Designing a minibinder against a bacterial cupin

The target is a cupin type-2 domain-containing protein from Pseudomonadota, a member of a family known for its compact beta barrel. The site is built mostly from strands, which line a pocket and offer an exposed edge nearby.

Target sequence: MANNPPIIHIDAIERTAFGQGDEFAARLGRLGPVLGMEKLGCTLVELEPGKKAWPYHLHYGAEELFIILAGSGSLRYDDTQHAIKAGDIIFTPPGENTAHQIINTSNALLRYLALSSMESPELCYYPDSGKYGAYSFMPGAPRKAFIAHEDSAAQYWDGELL

The starting minibinder, 80 residues long: NVLIMEVWMVTEEDDDGEFYSLHLDIYSDNTVIVTDEDGDEYELEFDPDEGELEYIDGIDNEFIQDLATQMFHAAYFPPI

Predicted structure:
Amino acid sequence: MANNPPIIHIDAIERTAFGQGDEFAARLGRLGPVLGMEKLGCTLVELEPGKKAWPYHLHYGAEELFIILAGSGSLRYDDTQHAIKAGDIIFTPPGENTAHQIINTSNALLRYLALSSMESPELCYYPDSGKYGAYSFMPGAPRKAFIAHEDSAAQYWDGELL
Amino acid sequence: NVLIMEVWMVTEEDDDGEFYSLHLDIYSDNTVIVTDEDGDEYELEFDPDEGELEYIDGIDNEFIQDLATQMFHAAYFPPI
């Protein structure tokens, strides 16, 4: 079989719609499946004016990098807003006080690359809603995800005693 | 088709603060099987152009569809 070159142009990346309600709407192009990436994650993100992609969140595992390709907007980082524009590079480390969200506060398309160190297992926290997301990957098994409100925690021994 | 992802989400369903949970099995052909706490199964598929789950045939439980779509979004497009 012929091999494809390790090259894809941004215009050739297939976009998938992602979002909910009026404020969360993005077009996502995941590079991992297209290029066979295993350790790096990279997603092309396109936001129309006023939109955001993921809820405000932090990671306890992954390092993330965002490269603004076109347009402008705002970064919410640890509850502080920062103006961002094409050419800016954003690093979000894992841990407390690193929650982040990119928002298109402009009148034009905002386009950026979102890169991740692809940690597994991974734990995320969503400060606006008080939720945890746990994600794991085991070689040879389907990936797993578990999302729950922090106040839904179970008693440790519940269901374990006969 | 091959199972590629399993998702669990605990939601707030009742007035007593007790949570309702769903389980999704996501397959490589975009088929999604949703299982509720009673073991009832719902068959959906992901529409990448609309960004939503759709019932495969004639089923119209909007609550399950909406919740499953949210679970799919959270897990299939992990946060960055």
């Amino acid at each position: 079989m012929a091999n494809n070159p390790p090259i894809i142009h941004i215009d050739a990346i297939e976009r998938t719609a992602f979002g909910q309600g009026d404020e969360f709407a993005a077009r996502l192009g995941r590079l991992g499946p297209v290029l066979g990436m295993e350790k790096l994650g990279c997603t092309l993100v396109e936001l129309e004016p006023g939109k955001k992609a993921w809820p405000y969140h932090l990671h306890y595992g992954a390092e993330e990098l965002f490269i603004i390709l076109a347009g402008s907007g705002s970064l919410r980082y640890d509850d502080t807003q920062h103006a961002i524009k094409a050419g800016d590079i954003i690093f979000t480390p894992p841990g407390e006080n690193t929650a982040h969200q990119i928002i298109n506060t402009s009148n034009a398309l905002l386009r950026y690359l979102a890169l991740s160190s692809m940690e597994s297992p991974e734990l995320c926290y969503y400060p606006d809603s008080g939720k945890y997301g746990a994600y794991s990957f085991m070689p040879g098994a389907p990936r797993k995800a578990f999302i729950a409100h922090e106040d839904s925690a179970a008693q440790y021994w519940d269901g374990e005693l006969l | 088709n091959v199972l590629i992802m399993e998702v669990w989400m605990v939601t707030e369903e009742d007035d007593d603060g007790e949570f309702y949970s769903l389980h999704l099995d996501i397959y490589s052909d975009n088929t999604v099987i949703v299982t509720d706490e009673d073991g009832d199964e719902y068959e959906l598929e992901f529409d990448p152009d609309e960004g939503e789950l759709e019932y495969i045939d004639g089923i119209d439980n909007e609550f399950i569809q909406d919740l499953a779509t949210q679970m799919f979004h959270a897990a299939y497009f992990p946060p960055i």

The binder's first strand pairs with the target's edge around Arg143 to Ile147. Its C-terminal tail runs past target Phe18, Leu28 and Arg30, then enters the pocket beside target Trp54, His57 and His100. All structures and outcomes here come from computation, and none has been measured.

Every substitution is in the binder, and each candidate is compared with the current lead, which is initially the starting design.

1. What happens with Gly51 to Asp, Gln70 to Ala and Ile80 to Ser? Prediction: the candidate scores below the current lead. At the tip of the tail, Ile80 rests against target Trp54, Glu64, Phe66 and Ala114. Serine keeps the backbone hydrogen bonds to target His57 and His100, but of those packing partners it retains only Trp54. A small polar side chain probably leaves the pocket underfilled. Position 51 only grazes the target and position 70 makes no lasting contact, but binder Phe46 and Pro48 also lose their hold on target Thr16 and Ala17, so the cause may be shared.

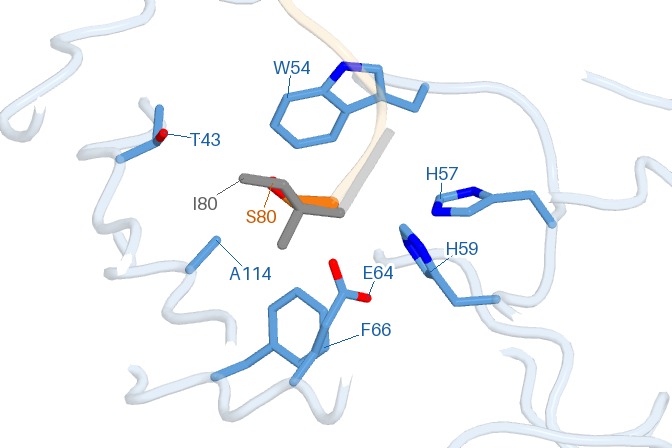
Ile80 to Ser near target Trp54, Glu64, Phe66 and Ala114, with the old side chain in gray, the new one in orange and target residues in blue. Here and below, any dashes link polar atoms that lie close in one sampled model; the description keeps to bonds found in a majority of the models.

2. How does Met5 to Tyr fare alongside Ala74 to Met? Prediction: no real change. In the first strand, tyrosine leans on target Arg143 just as methionine does. In the helix, Met74 reaches beyond alanine's packing partner, target Ile147, to Tyr135, Ala145 and Phe146, but gives up a backbone hydrogen bond to Tyr135. The wider contact brings no net benefit in the model.

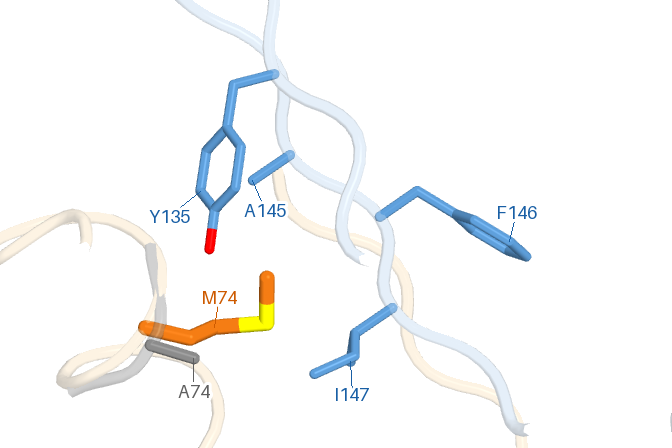
Ala74 to Met beside target Tyr135, Ala145, Phe146 and Ile147.

3. What about three loop substitutions, Pro48 to Ser, Asp49 to Val and Pro78 to Leu? Prediction: affinity stays about level. Ser48 preserves the backbone hydrogen bond to target Ala17 and adds contact with Thr16, while position 49 remains peripheral. In the tail, Leu78 trades a backbone hydrogen bond to target Trp54 for packing against Met118 and Tyr135, which may be a roughly even exchange.

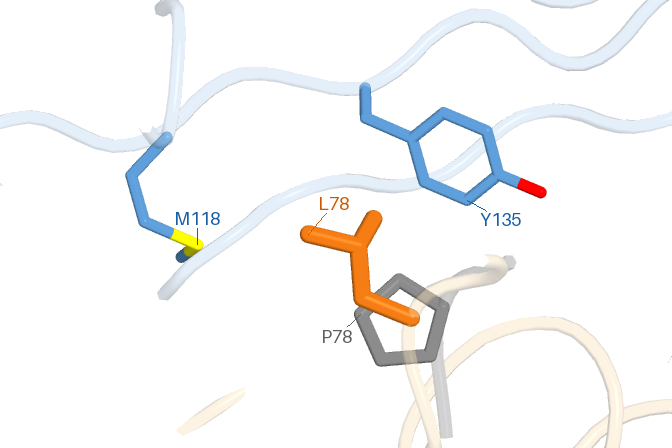
Pro78 to Leu beside target Met118 and Tyr135.

4. What comes of Met9 to Asp, Glu12 to Met and Ile80 to Phe? Prediction: a gain, and this candidate becomes the current lead. Phe80 keeps target Trp54 and Ala114 as neighbours and reaches Gly41, Thr43, Leu115 and Ser116, while losing contact with Glu64 and Phe66 and the hydrogen bond to His57. A broad ring plausibly fills the pocket well. In the first strand, Asp9 drops methionine's contact with target Ile147, and position 12 has no persistent partner either way. The ring is the most visible explanation, but its effect is not isolated.

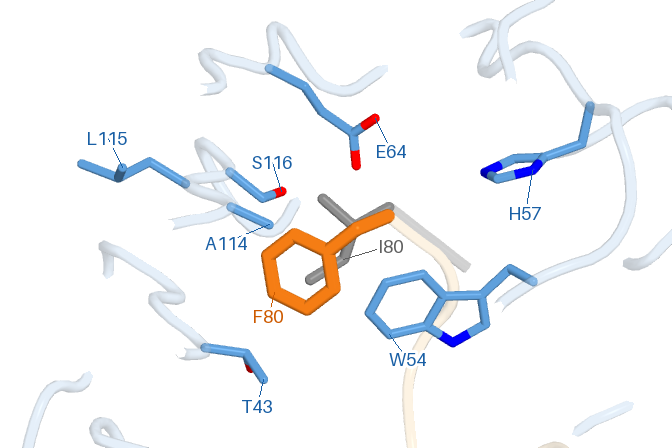
Ile80 to Phe among target Thr43, Trp54, Ala114, Leu115 and Ser116.

5. What do Glu50 to Ile and Phe77 to Asp do together? Prediction: a large loss. The model cannot place this binder with confidence, so there are no new contacts to read. In the current lead, Phe77 in the tail covers target Thr16, Phe18, Leu28 and Arg30. A short, charged aspartate seems ill suited to that largely nonpolar patch, even with an arginine nearby. Glu50, in a loop, only brushes target Ala17, but its replacement may contribute too.

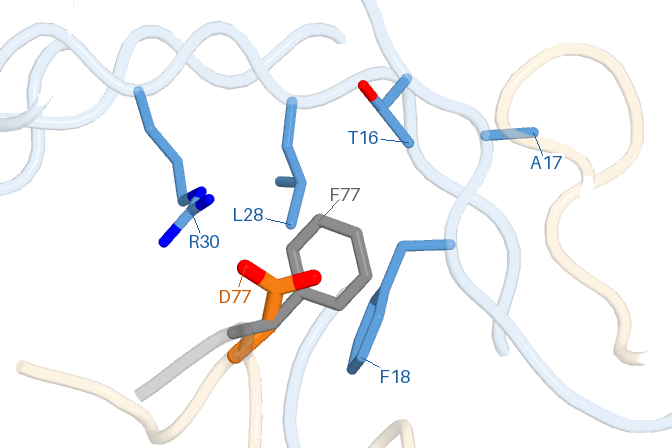
Phe77 to Asp, with target Thr16, Phe18, Leu28 and Arg30.

6. How does the binder respond to Val10 to Asn, Glu50 to Gln and Ala75 to Lys? Prediction: affinity falls sharply. Polar Asn10 loses valine's contact with target Phe146, and binder Glu6 loses a backbone hydrogen bond to target Arg143, suggesting a loosened strand. In the helix, Lys75 keeps its backbone bond to target Arg143 and adds packing against Arg143 and Ala145, but it brings positive charge to an already positive stretch. Gln50 stays at the margin. Any of the three could be involved.

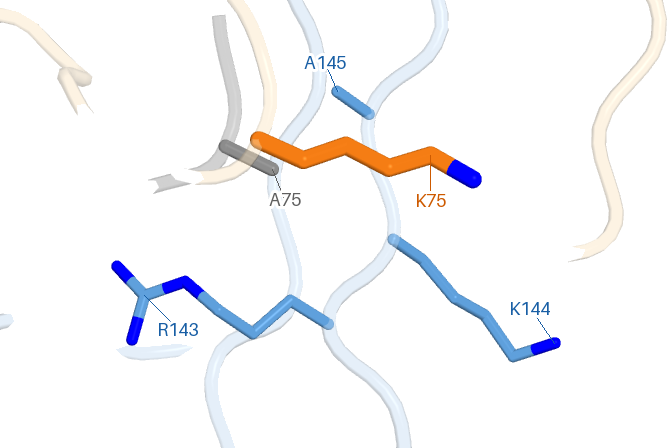
Ala75 to Lys near target Arg143, Lys144 and Ala145.

7. What is the effect of Asp49 to Glu with Phe80 to Leu? Prediction: the candidate scores about even with the current lead. Leu80 still meets target Thr43, Trp54 and Ala114, though it loses the ring's other neighbours and the backbone bond to His100. Glu49 remains acidic and hardly engages the target. The pocket appears to accept a sizeable aliphatic side chain as well as an aromatic one. The current lead keeps Phe80.

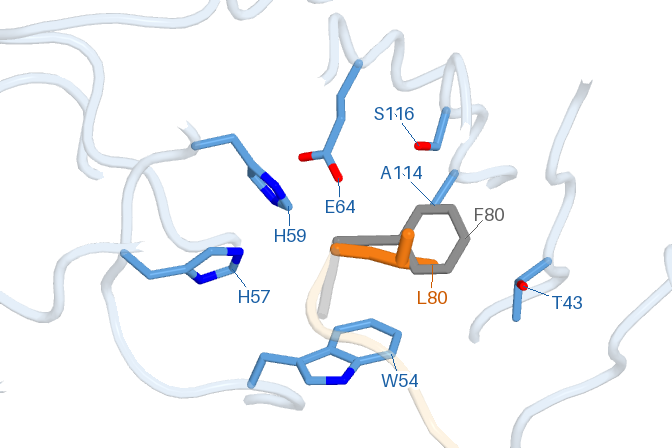
Phe80 to Leu near target Thr43, Trp54 and Ala114.

8. Where do Glu50 to Thr and His73 to Gln take the design? Prediction: it scores far below the current lead. In the helix, Gln73 lies against target Phe18 as histidine does, and Thr50 merely shifts from skimming target Ala17 to skimming Glu14 and Thr16. Farther away, the first strand's contacts rearrange and binder Ala75 loses its backbone bond to target Arg143. The local contacts do not explain so large a drop.

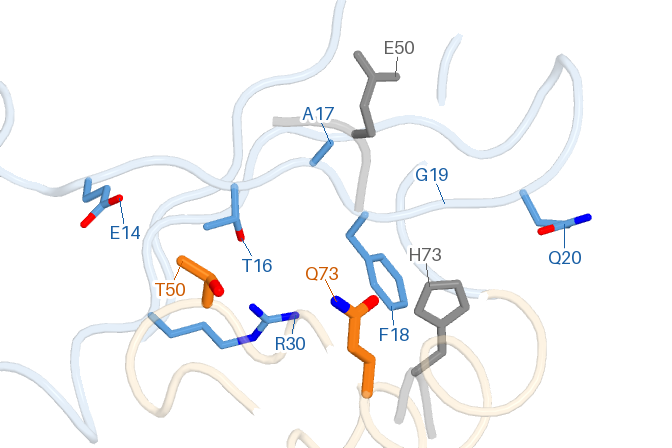
His73 to Gln and Glu50 to Thr, with target Glu14, Thr16, Ala17 and Phe18.

9. What follows from His73 to Ile and Phe77 to Ile? Prediction: the pair is expected to hurt badly. No reliable bound arrangement emerges. Both original rings lie against target Phe18, and Phe77 also spans Thr16, Leu28 and Arg30. Isoleucine is hydrophobic, but its branched shape may be a poor stand-in for a flat ring. The two effects cannot be separated.

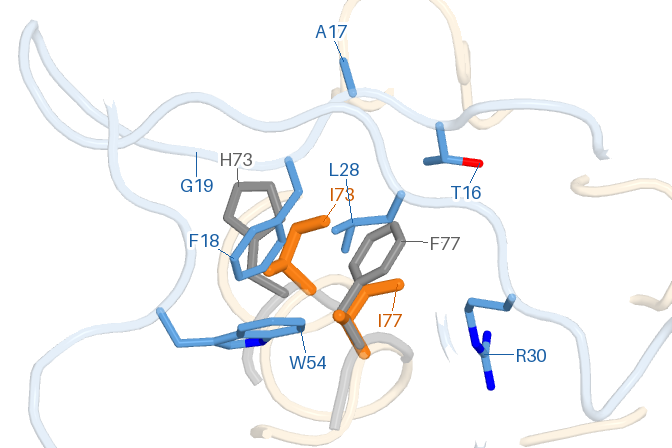
Phe77 to Ile and His73 to Ile, with target Thr16, Phe18, Leu28 and Arg30.

10. How do Pro48 to Asp, Phe77 to Tyr and Phe80 to Leu combine? Prediction: a steep loss. Asp48 gives up the backbone hydrogen bond to target Ala17. Tyr77 retains target Phe18, Leu28 and Arg30 but loses Thr16, while Leu80 sits against target Trp54, Glu64 and Ala114. Since candidate 7 tolerates Leu80, suspicion falls on the disturbed loop at 48, the added hydroxyl at 77, or both.

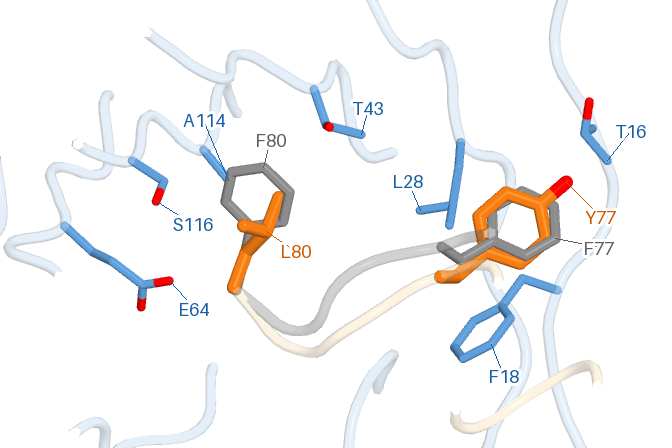
Phe80 to Leu and Phe77 to Tyr, with target Thr16, Phe18, Leu28, Thr43 and Ala114.

11. What happens when the first strand takes Met5 to Gln and Val7 to Ile? Prediction: affinity rises substantially, making this the current lead. Gln5 lets go of target Arg143. Where Val7 scarcely reaches the target, Ile7 nestles against Pro142 and forms a backbone hydrogen bond with Arg143. Binder Thr11 now bonds to the backbones of target Ala145 and Ile147 and contacts Phe146. The strand seems to have slid into a different pairing with the target's edge, which could explain a large effect from modest substitutions. Neither is tested alone.

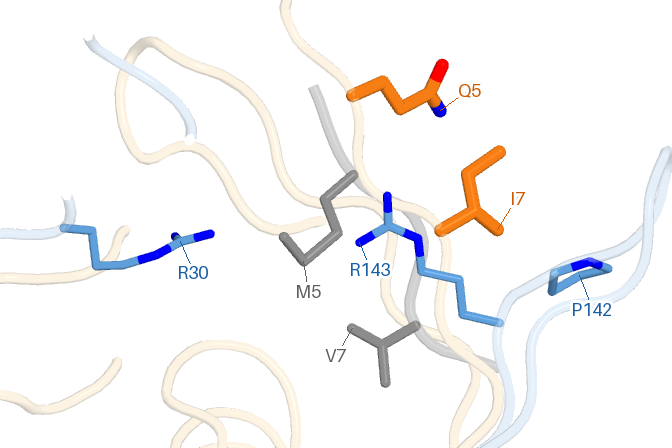
Met5 to Gln and Val7 to Ile, with target Arg30, Pro142 and Arg143.

12. What do Val10 to Gln, Glu50 to Phe and Tyr76 to Trp bring? Prediction: the candidate scores below the current lead. Gln10 loses valine's packing against target Ala145, and neighbouring binder Thr11 loses its new contacts, so a polar residue at 10 again coincides with weaker strand pairing. In the helix, Trp76 still lies against target Arg30 and gains a backbone bond to Arg143, but lacks tyrosine's hydrogen bond to Arg30. Phe50 stays peripheral, although replacing Glu50 again accompanies a predicted loss.

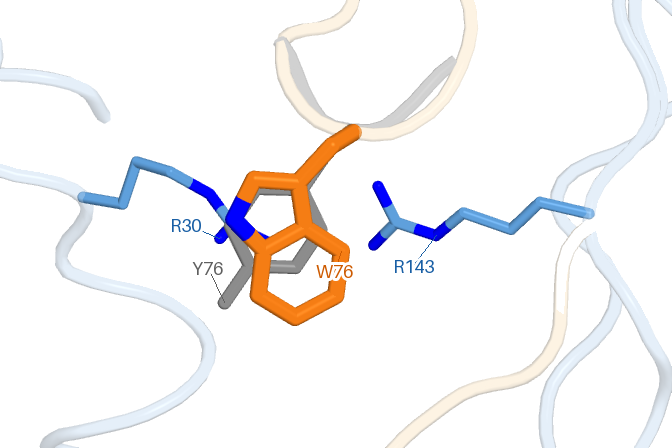
Tyr76 to Trp near target Arg30 and Arg143.

13. What does Asp14 to Gln do by itself? Prediction: essentially nothing changes. Asp14, in the first strand, only grazes target His149, and glutamine has no stable partner. Elsewhere, binder Asp9 gains a salt bridge to target Lys144 and binder Tyr76 a backbone bond to target Arg30, without a net benefit.

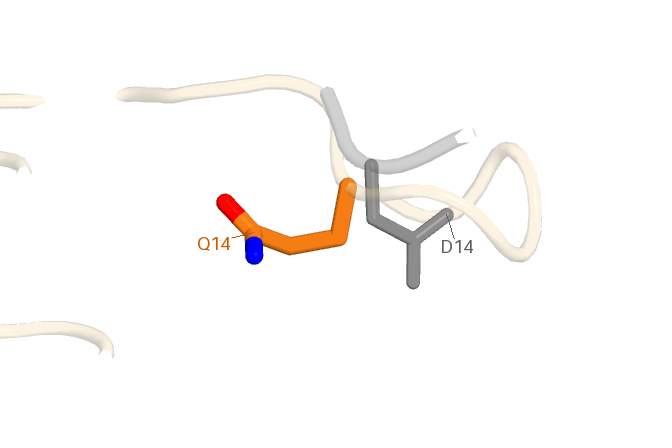
Ile-free view of Asp14 to Gln, with no target residue close enough to draw.

14. And Ile59 to Glu by itself? Prediction: the substitution is expected to help, and it joins the current lead. Neither side chain at this binder loop position makes sustained contact with the target. Binder Tyr76 gains the backbone bond to target Arg30, but that also appears in candidate 13 without a gain. The contacts leave the result unexplained, though glutamate may suit a water-facing loop better than isoleucine does.

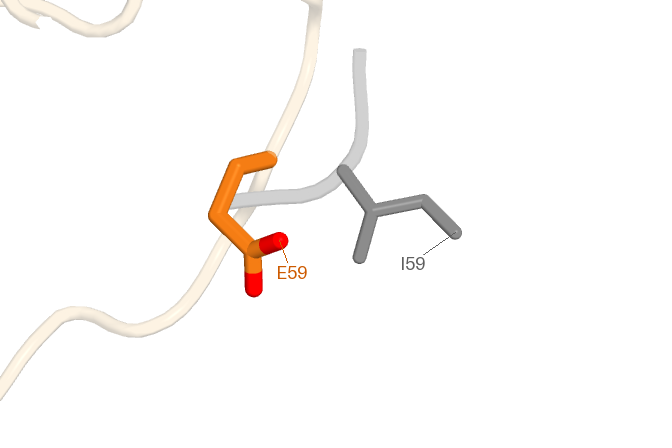
Ile59 to Glu, with no target residue close enough to draw.

15. How does Ile4 to Glu fare with His73 to Gln? Prediction: the score holds about steady. Position 4, near the N-terminus, is clear of the target before and after. Gln73 keeps the contact with target Phe18 and adds a hydrogen bond to the backbone of Gly19. This tolerance hints that Glu50 to Thr drives the loss in candidate 8, although the surrounding sequence now differs.

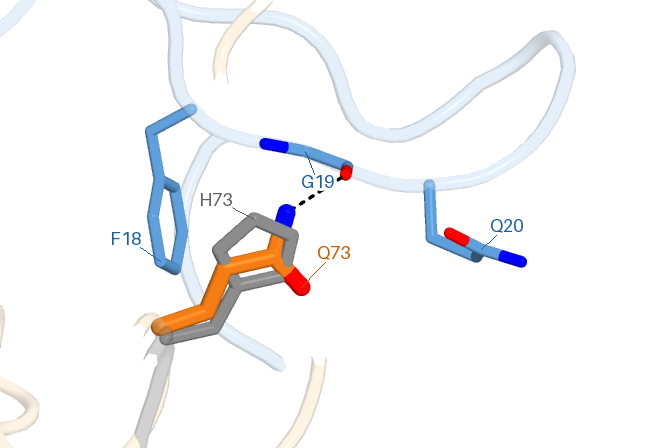
His73 to Gln beside target Phe18, Gly19 and Gln20.

The best design overall is candidate 14, which scores far above the start in predicted binding and has a confidently modelled interface. It carries Met5 to Gln, Val7 to Ile, Met9 to Asp, Glu12 to Met, Ile59 to Glu and Ile80 to Phe.

Final sequence: NVLIQEIWDVTMEDDDGEFYSLHLDIYSDNTVIVTDEDGDEYELEFDPDEGELEYIDGEDNEFIQDLATQMFHAAYFPPF

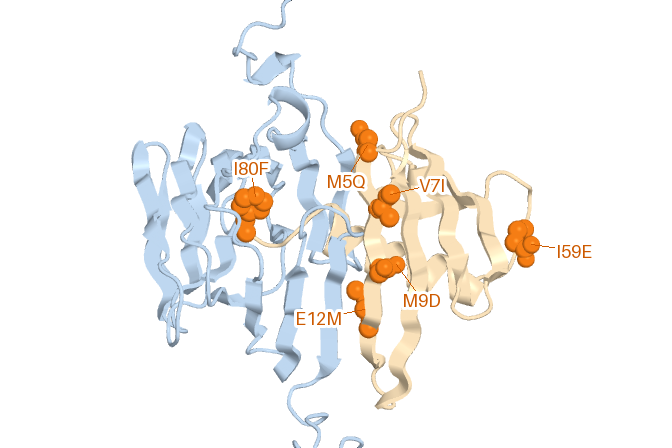
The final complex, with the target in pale blue, the binder in pale orange and side chains that differ from the start as orange spheres.

So what does this target want? The predictions favor a strand paired extensively with its edge, with binder Ile7, Asp9, Thr11 and Glu13 making backbone hydrogen bonds to target Arg143, Ala145 and Ile147. Nonpolar side chains at binder positions 7, 10 and 12 add packing, and acidic Glu6 forms salt bridges with target Arg30 and Arg143. Both candidates with a polar amide at position 10 score lower.

In the tail, the predictions favor phenylalanine at 77, over target Phe18, Leu28 and Arg30, and a bulky hydrophobic residue such as phenylalanine or leucine at 80, in the pocket beside target Trp54. Binder Tyr76 hydrogen bonds to target Arg30, and either histidine or glutamine at 73 can lie against target Phe18. Away from the interface, glutamate is preferred to isoleucine at binder position 59.

The models argue against serine at 80, against losing the backbone bond from binder position 48 to target Ala17, and against replacing Phe77 or Glu50, even though Glu50 makes so little contact. These warnings all come from combined substitutions, so each carries some doubt about which residue is responsible.